# Editing an antibody against a DUF3368 domain-containing protein

Our target was a DUF3368 domain-containing protein, possibly just one domain of it. The site combined an acidic patch, spread over helices and loops, with a neighbouring loop bearing a tyrosine.

Target sequence: MESKAVIDIGPVIHLTEIKAITTLRIFNEIITPTEVSKELIRSNIIIPEFIKIISVNSGNKKLIEILANQYSLDMGEAEAIALAKQEKMEYLLTDDLDARIVAKKYSLKVHGTVGILIRAFREGIITKEETIKKLRELASESTLYITKTLIEQAVRAITNYKN

Starting antibody Fv: VH: QVQLVQSGAEVKKPGSSVKVSCKASGYTSTLGIIHWVRQAPGQGLEWMGIIFSTDGETYYNQRFKGRVTITADESTSTAYMELSSLRSEDTAVYYCARQKQRKLHIEYWGQGTLVTVSS VL: DIVMTQTPLSLSVTPGQPASISCRSSQSVLWGISSNALHWYLQKPGQSPQLLIYKASNRASGVPDRFSGSGSGTDFTLKISRVEAEDVGVYYCMQDKGNSGTFGQGTKLEIK

Predicted starting complex, target first:
Amino acid sequence: MESKAVIDIGPVIHLTEIKAITTLRIFNEIITPTEVSKELIRSNIIIPEFIKIISVNSGNKKLIEILANQYSLDMGEAEAIALAKQEKMEYLLTDDLDARIVAKKYSLKVHGTVGILIRAFREGIITKEETIKKLRELASESTLYITKTLIEQAVRAITNYKN
Amino acid sequence: QVQLVQSGAEVKKPGSSVKVSCKASGYTSTLGIIHWVRQAPGQGLEWMGIIFSTDGETYYNQRFKGRVTITADESTSTAYMELSSLRSEDTAVYYCARQKQRKLHIEYWGQGTLVTVSS
Amino acid sequence: DIVMTQTPLSLSVTPGQPASISCRSSQSVLWGISSNALHWYLQKPGQSPQLLIYKASNRASGVPDRFSGSGSGTDFTLKISRVEAEDVGVYYCMQDKGNSGTFGQGTKLEIK
């Protein structure tokens, strides 16, 4: 499966926290804008070598202004969406619900950390048992703000999955 | 940018209920995670609970168990906190505060709503 | 329940001098592999609280570098390297581990 994504700070942090950064191998190409890379550095997260840092060019500055001011997105989110359009990426990887809603208006497909884990399971990167463990670790071992309801829905989806 | 505007001050009798509103003004795609925090006169901040506005799931401070109900209406960008069986010690300023789900901390606070409970 | 205990509860400081506020939790607020679910807020007179430090040591946007936070697990410190008149108010530590929340009692900072 050929999938290309721009990644926001959330999935990098949370997959690192649960030791599941290798699940990002479901994407053939992952890039991130310079603003997100600065946020990761400030958070003391080592950026995986397979994630390339790409600048948003000046031609997309107006789009960033619209995203930040009109849609009230953080600069990292605005740059991530603009970068996805600039580089013609298919996916945005973010845990932020505001960013997910706006990204869909710009015809981007979206995965959060939970979605990345589920997809990694379906593509055989991790086993059913390992996936359930990692999903529960998001609630207990990560800084992701997530409800018990959403985690248990994901666990049920994995449990009921048929090849 | 985003502002949280709360309903006006209220005077209530013991045993009654109060419902404070918190409306997000300015543009936002979601309410996010809304905290409720109170502060009695001359006292510190006391966390009451949160709501995840998109699925309505709530988490409460055990000290308010059974008396507080937090709700949200995404269609109006408004969160609510209802406190029942009011007592004089519930006299306080009640704050709402927004945490964007991407952020790991509260970003915006409402102006506060004074609730006075007296006979 | 996680209890947050601040010391001192009141602090009077000559302008230009350092200040230090301690916050201790009854249980570890370590969350994830290296994050502390511990934040510092300042409530200036007549205002809503405002964020100073998040996740123990990260300054919020616009917060001067004279403010710093440190600590891990159960013991945390907020330091002001040189107190200014605008720093007066009440300082609160707050934990939010596991979709919960608890504030410390607050530390009132005054200028001598």
């Amino acid at each position: 499966m050929e999938s290309k994504a721009v990644i926001d700070i959330g999935p990098v942090i949370h997959l690192t926290e649960i030791k599941a950064i290798t699940t990002l191998r479901i994407f053939n190409e992952i890039i991130t804008p310079t603003e997100v890379s600065k946020e990761l550095i400030r958070s003391n997260i080592i950026i995986p070598e397979f994630i390339k840092i790409i600048s948003v060019n000046s031609g997309n500055k107006k789009l960033i202004e619209i995203l930040a001011n009109q849609y009230s997105l953080d600069m990292g989110e605005a740059e991530a969406i603009a970068l996805a359009k600039q580089e013609k990426m298919e996916y945005l990887l973010t845990d932020d619900l505001d960013a997910r809603i706006v990204a869909k208006k710009y015809s981007l497909k979206v995965h959060g950390t939970v979605g990345i884990l589920i997809r990694a399971f379906r593509e055989g990167i991790i086993t059913k048992e390992e996936t359930i463990k990692k999903l529960r670790e998001l609630a207990s071992e990560s800084t992701l703000y997530i409800t018990k309801t959403l985690i248990e829905q994901a666990v049920r989806a994995i449990t009921n999955y048929k090849n | 940018q985003v502002q949280l505007v709360q309903s006006g001050a209220e005077v209530k009798k013991p045993g009654s209920s109060v419902k404070v509103s918190c409306k997000a003004s300015g543009y936002t795609s979601t309410l996010g995670i809304i905290h409720w925090v109170r502060q009695a006169p001359g006292q510190g901040l006391e966390w009451m609970g949160i709501i995840f506005s998109t699925d309505g799931e709530t988490y409460y401070n055990q000290r308010f168990k059974g008396r507080v109900t937090i709700t949200a209406d995404e269609s109006t960008s408004t969160a609510y906190m209802e406190l029942s069986s009011l007592r004089s010690e519930d006299t306080a300023v009640y704050y709402c505060a927004r945490q964007k789900q991407r952020k790991l901390h509260i970003e915006y606070w409402g102006q506060g709503t004074l609730v006075t409970v007296s006979s | 329940d996680i209890v947050m205990t601040q010391t001192p509860l009141s602090l009077s400081v000559t302008p230009g001098q350092p200040a230090s506020i301690s916050c201790r939790s009854s249980q570890s607020v370590l969350w994830g592999i290296s994050s502390n679910a511990l934040h510092w807020y300042l409530q200036k007179p007549g205002q809503s609280p405002q964020l100073l430090i998040y996740k123990a040591s990260n300054r919020a946007s616009g917060v001067p570098d004279r403010f710093s936070g440190s600590g891990s697990g159960t013991d945390f410190t907020l330091k002001i390297s040189r107190v200014e008149a605008e720093d007066v108010g009440v300082y609160y530590c707050m934990q939010d581990k596991g979709n919960s929340g608890t504030f410390g009692q607050g530390t009132k900072l005054e200028i001598k």

Numbering runs sequentially along each chain, rather than by an antibody scheme. Antibody residues are labelled heavy or light. Every structure and outcome here was computed, and none was measured.

We will compare each mutant with the reference, meaning the best design so far, initially the starting antibody. Edits were carried forward only when a mutant became the reference.

## Heavy F52L + R102K

Heavy Phe52, in CDR-H2, lay against target Tyr145, Ile146 and Thr147. Heavy Arg102, in CDR-H3, formed salt bridges with target Asp8, Glu39, Asp74 and Glu77. With leucine and lysine in their places, predicted affinity fell sharply.

No reliable pose emerged. Leucine lacks a flat ring and lysine offers fewer hydrogen bonds than arginine, so either edit could have been responsible.

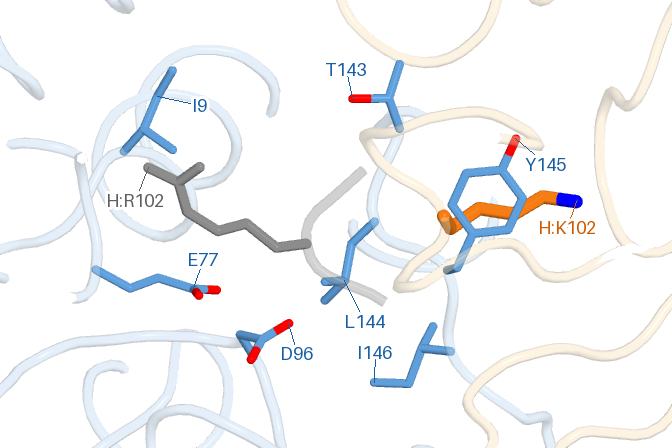
Heavy R102K laid onto the reference pose, with the old side chain gray, the new one orange, and target residues including Glu77, Asp96 and Tyr145 blue. These views use one predicted model apiece and draw its polar contacts as dashes; some don't hold up in repeat predictions, and the text doesn't count them.

## Heavy T54D + R102S

Here aspartate replaced heavy Thr54, which touched target Leu97 from CDR-H2, and serine replaced heavy Arg102 at the acidic patch. The pair was predicted to impair binding.

The antibody's placement was uncertain. Removing a positive charge and adding a negative one plausibly suited this acidic surface poorly.

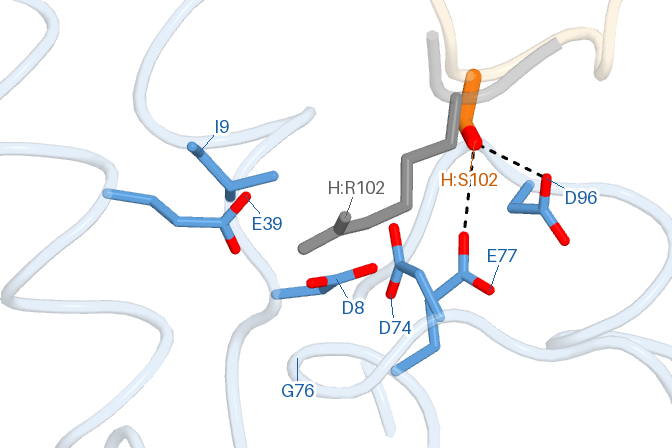
Heavy R102S among target Asp8, Glu39, Asp74, Glu77 and Asp96.

## Heavy T30N

In CDR-H1, heavy Thr30 hydrogen-bonded to target Asp98 through both backbone and side chain. When it became asparagine, the modelled interface deteriorated.

Without a trustworthy pose, we can only suppose that the longer amide failed to reproduce the hydroxyl's geometry.

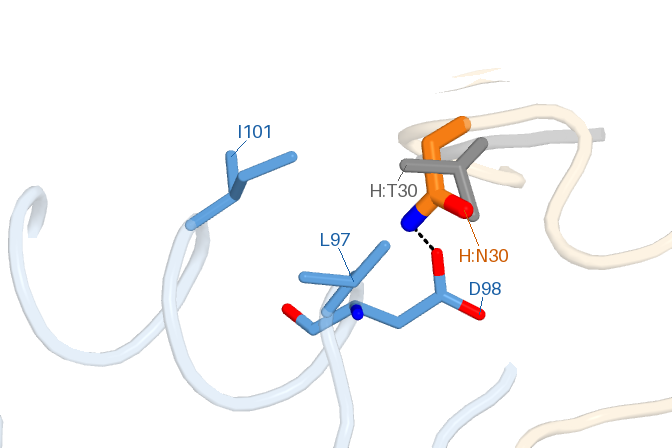
Heavy T30N beside target Leu97, Asp98 and Ile101.

## Heavy K100D + L104M

Back in CDR-H3, heavy Lys100 paired with target Asp74 and Glu77. Heavy Leu104 rested against target Thr143 and Tyr145, its backbone hydrogen-bonding to that tyrosine. Substituting aspartate and methionine was predicted to impair binding severely.

The new contacts could not be assigned. Charge reversal beside the target's acids was the natural suspect, although methionine may have contributed.

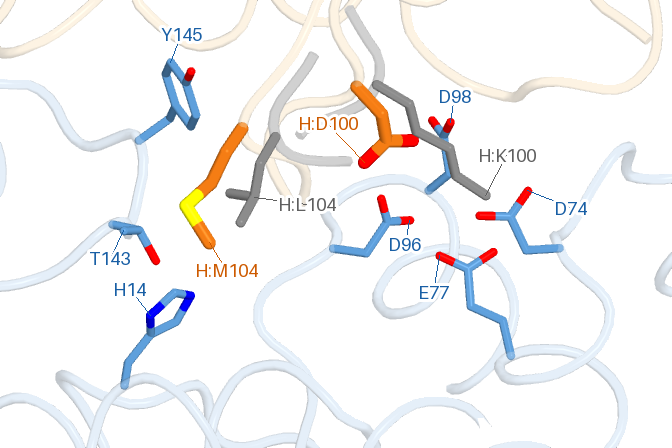
Heavy K100D + L104M laid onto the reference pose, near target Asp74, Glu77, Thr143 and Tyr145.

## Heavy Q101N + R102K

Now consider two conservative edits. Heavy Gln101, hydrogen-bonded to the backbone of target Tyr145, became asparagine, while heavy Arg102, among the acids, became lysine. Predicted affinity fell.

Again the pose was unresolved. The amide and the charge both survived, which suggested that reach or shape mattered at one position or both.

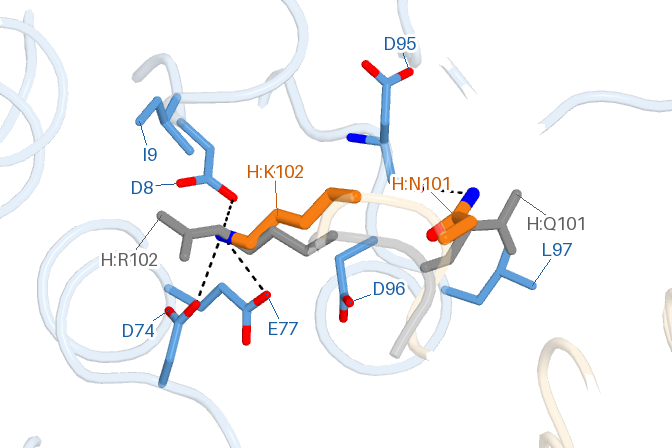
Heavy Q101N + R102K with target Asp8, Asp74, Glu77, Asp95 and Asp96.

## Heavy F52Y

This mutant added a hydroxyl to heavy Phe52, the ring lying along target Tyr145, Ile146 and Thr147. The modelled interface improved greatly, and the mutant became the reference.

Heavy Tyr52 kept that packing and added a hydrogen bond to the backbone of target Ile146. The ring was probably already well placed to present a hydroxyl to the loop.

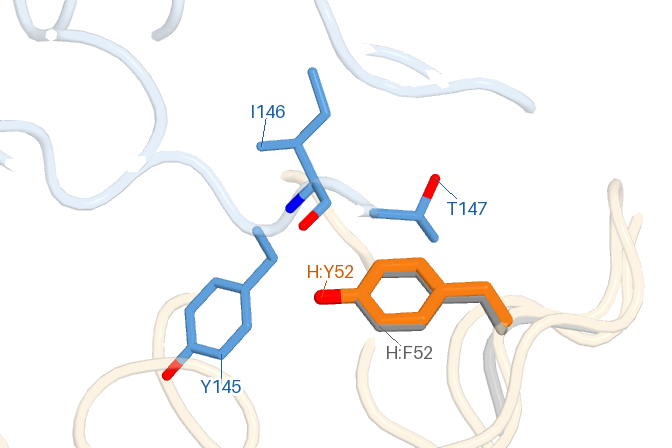
Heavy F52Y against target Tyr145, Ile146 and Thr147.

## Heavy R102I

In this reference, heavy Arg102 bridged to target Asp8, Glu39 and Asp74, and also contacted Ile9, Glu77 and Asp96. With isoleucine there, predicted affinity fell steeply.

Isoleucine leaned on target Asp95 and Asp96, but the position's salt bridges were gone. Here we see the arginine replaced on its own, and the likely cost was leaving clustered acids without their positive partner.

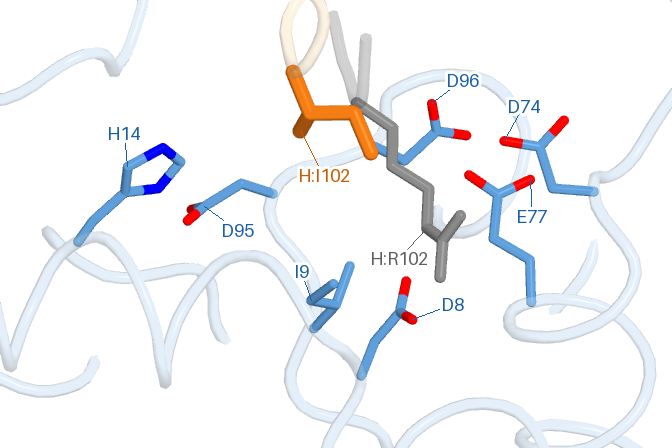
Heavy R102I amid target Asp8, Asp74, Glu77, Asp95 and Asp96.

## Heavy E107Q

Heavy Glu107, in CDR-H3, sat close to another negative charge, target Asp74. After its conversion to neutral glutamine, predicted affinity was essentially unchanged, and the reference stayed.

Glutamine only grazed target Asp74, while light Asn99 lost its hydrogen bond to the backbone of target Ile146. Perhaps the repulsion was mild, or its relief was offset elsewhere.

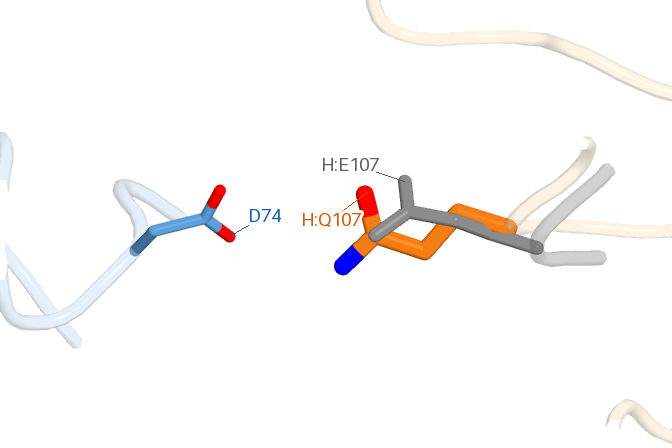
Heavy E107Q next to target Asp74.

## Heavy Y27L + K100N

Leucine replaced heavy Tyr27, which brushed target Tyr71 and Ser72 from CDR-H1. Asparagine replaced heavy Lys100, the partner of target Asp74 and Glu77. The modelled interface deteriorated.

Leucine found no lasting contact, and asparagine offered a hydrogen bond to target Asp74 in place of salt bridges. Lost charge seemed the likelier cause, though neither edit was tested alone.

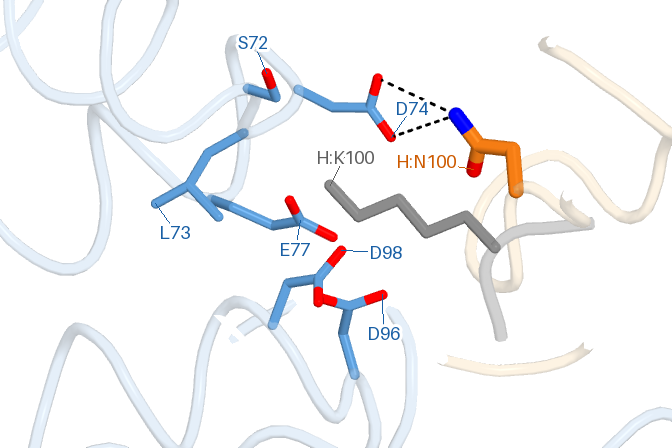
Heavy K100N near target Asp74, Glu77, Asp96 and Asp98.

## Heavy D55T

Heavy Asp55, in CDR-H2, hydrogen-bonded to target Thr147. Exchanging it for threonine was predicted to impair binding.

Threonine scarcely reached target Thr147, which bonded to heavy Glu57 instead. The new side chain apparently gave up a hydrogen bond without supplying useful packing.

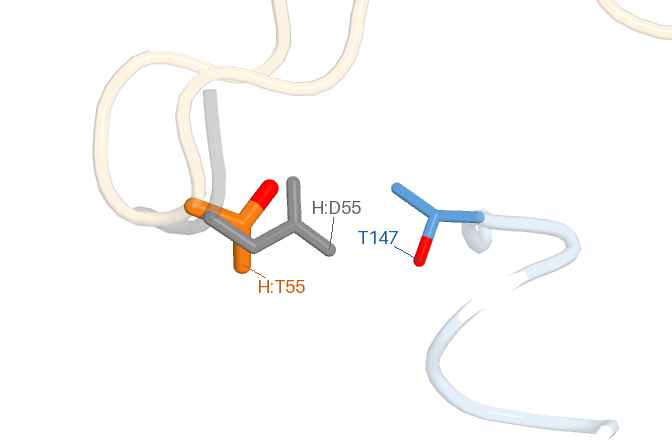
Heavy D55T beside target Thr147.

## Heavy I33M + D55I

This time heavy Asp55, bonded to target Thr147, became isoleucine. Heavy Ile33, touching target Tyr145 from CDR-H1, became methionine. Predicted affinity held roughly level, so the reference was retained.

Methionine still met target Tyr145, and isoleucine packed against Thr147. That packing may have compensated for the lost bond, or the methionine may have done so.

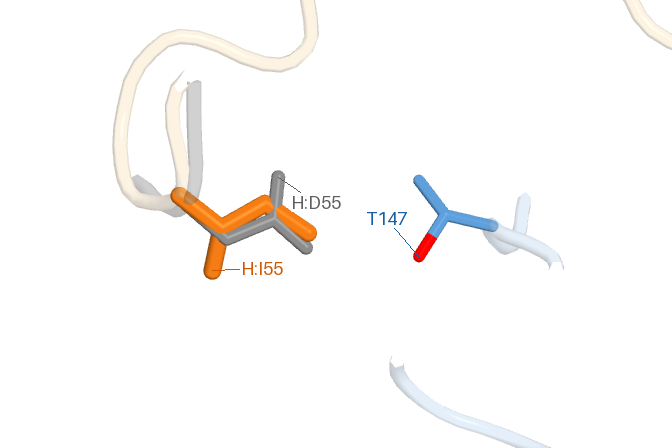
Heavy D55I beside target Thr147.

## Heavy S29E + K103R

Heavy Ser29, in CDR-H1, lay against target Asp98, while heavy Lys103, in CDR-H3, skimmed target Asp74 and Tyr145. With glutamate and arginine respectively, the modelled interface deteriorated markedly.

Yet glutamate contacted target Asp98, Ile101 and Val102 and formed a salt bridge with Lys105, while arginine paired with target Asp74. These contacts did not explain the result, although bringing another acid near target Asp98 may have been costly.

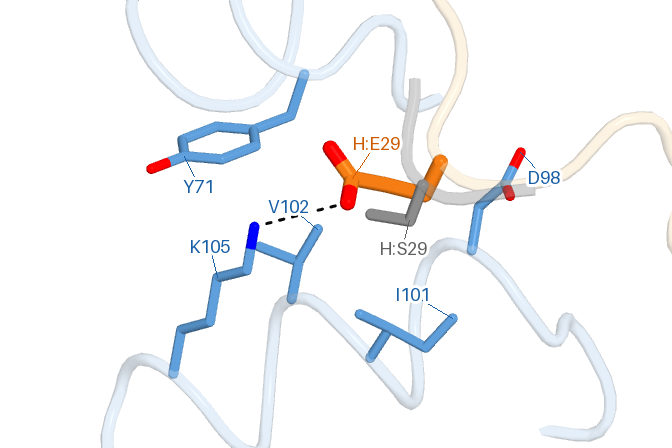
Heavy S29E with target Asp98, Ile101, Val102 and Lys105.

## Heavy S29T + Q99L

Heavy Ser29, beside target Asp98, now became threonine. Heavy Gln99, against target Tyr145 in the tyrosine loop, became leucine. Predicted affinity rose substantially, making this mutant the reference.

Threonine touched target Tyr71 and Asp98 only lightly, and leucine preserved the CDR-H3 contact with Tyr145. Heavy Lys100 also traded its salt bridge with target Asp74 for one with Asp98. A nonpolar neighbour may have suited the tyrosine ring, but we cannot credit either edit alone.

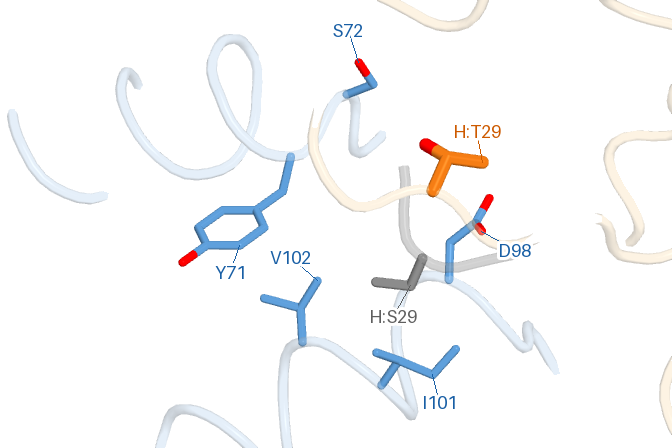
Heavy S29T near target Tyr71, Asp98 and Ile101.

## Heavy Y59L + light W31L

Heavy Tyr59, in CDR-H2, hydrogen-bonded to the backbone of target Lys148. Light Trp31, in CDR-L1, did likewise with target Ser142 and covered Thr143 and Tyr145. Turning both into leucine was predicted to impair binding.

Heavy Leu59 had no persistent partner, light Leu31 touched target Glu141 and Thr143, and heavy Tyr52 lost its hydrogen bond. Leucine side chains cannot hydrogen-bond, so the hold on the loop probably loosened.

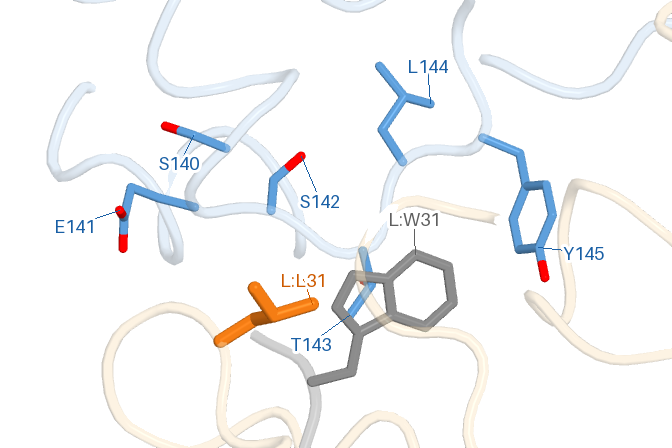
Light W31L along target Glu141, Ser142, Thr143 and Tyr145.

## Heavy H105S + light D96S

Heavy His105, in CDR-H3, made no consistent contact with the target. Light Asp96, in CDR-L3, hydrogen-bonded through its backbone to target Tyr145. Serine at both positions was predicted to improve binding, and this mutant became the reference.

Light Ser96 kept the backbone bond and added a side-chain bond to target Tyr145, while heavy Ser105 remained out of contact. The added bond may have helped, but so might an indirect effect of the heavy edit on loop shape.

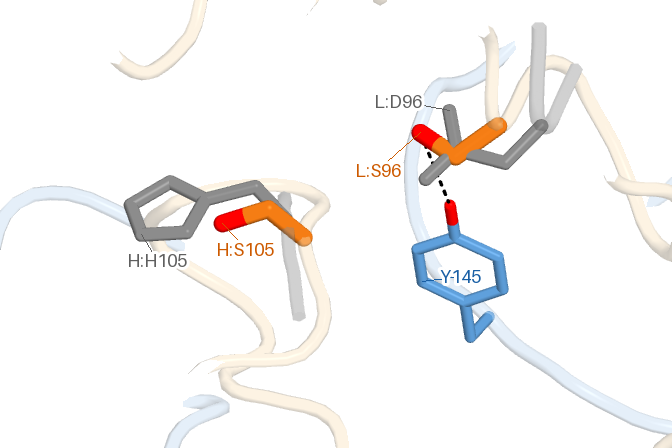
Heavy H105S + light D96S around target Tyr145.

## What the target wanted

That reference was the best design overall, with predicted affinity far above the start. It carried heavy S29T + F52Y + Q99L + H105S and light D96S.

Final sequence: VH: QVQLVQSGAEVKKPGSSVKVSCKASGYTTTLGIIHWVRQAPGQGLEWMGIIYSTDGETYYNQRFKGRVTITADESTSTAYMELSSLRSEDTAVYYCARLKQRKLSIEYWGQGTLVTVSS VL: DIVMTQTPLSLSVTPGQPASISCRSSQSVLWGISSNALHWYLQKPGQSPQLLIYKASNRASGVPDRFSGSGSGTDFTLKISRVEAEDVGVYYCMQSKGNSGTFGQGTKLEIK

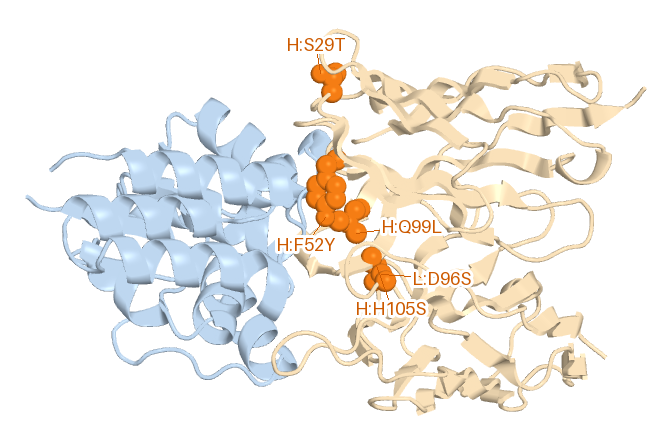
The whole final complex, with the target pale blue, the antibody pale orange, and side chains differing from the start as orange spheres.

So what should we take away? At the acidic patch, the predictions favored long, positive side chains: most clearly arginine at heavy position 102, and probably lysine at heavy 100. Nearby, threonine was preferred to asparagine at heavy 30.

Around target Tyr145, they favored packing combined with well-placed hydrogen bonds. Heavy Tyr52 was the clearest case, and heavy Asp55 outperformed threonine beside target Thr147. Heavy Leu99, Gln101 and Leu104 and light Trp31 and Ser96 also held this loop, although their support came only from paired edits.

The predictions argued against stripping positive charge from CDR-H3, adding acids near the target's own, and trading aromatic rings along the loop for leucine. They favored a binder that met the acids with positive charge and enclosed the tyrosine while hydrogen-bonding to the backbone around it.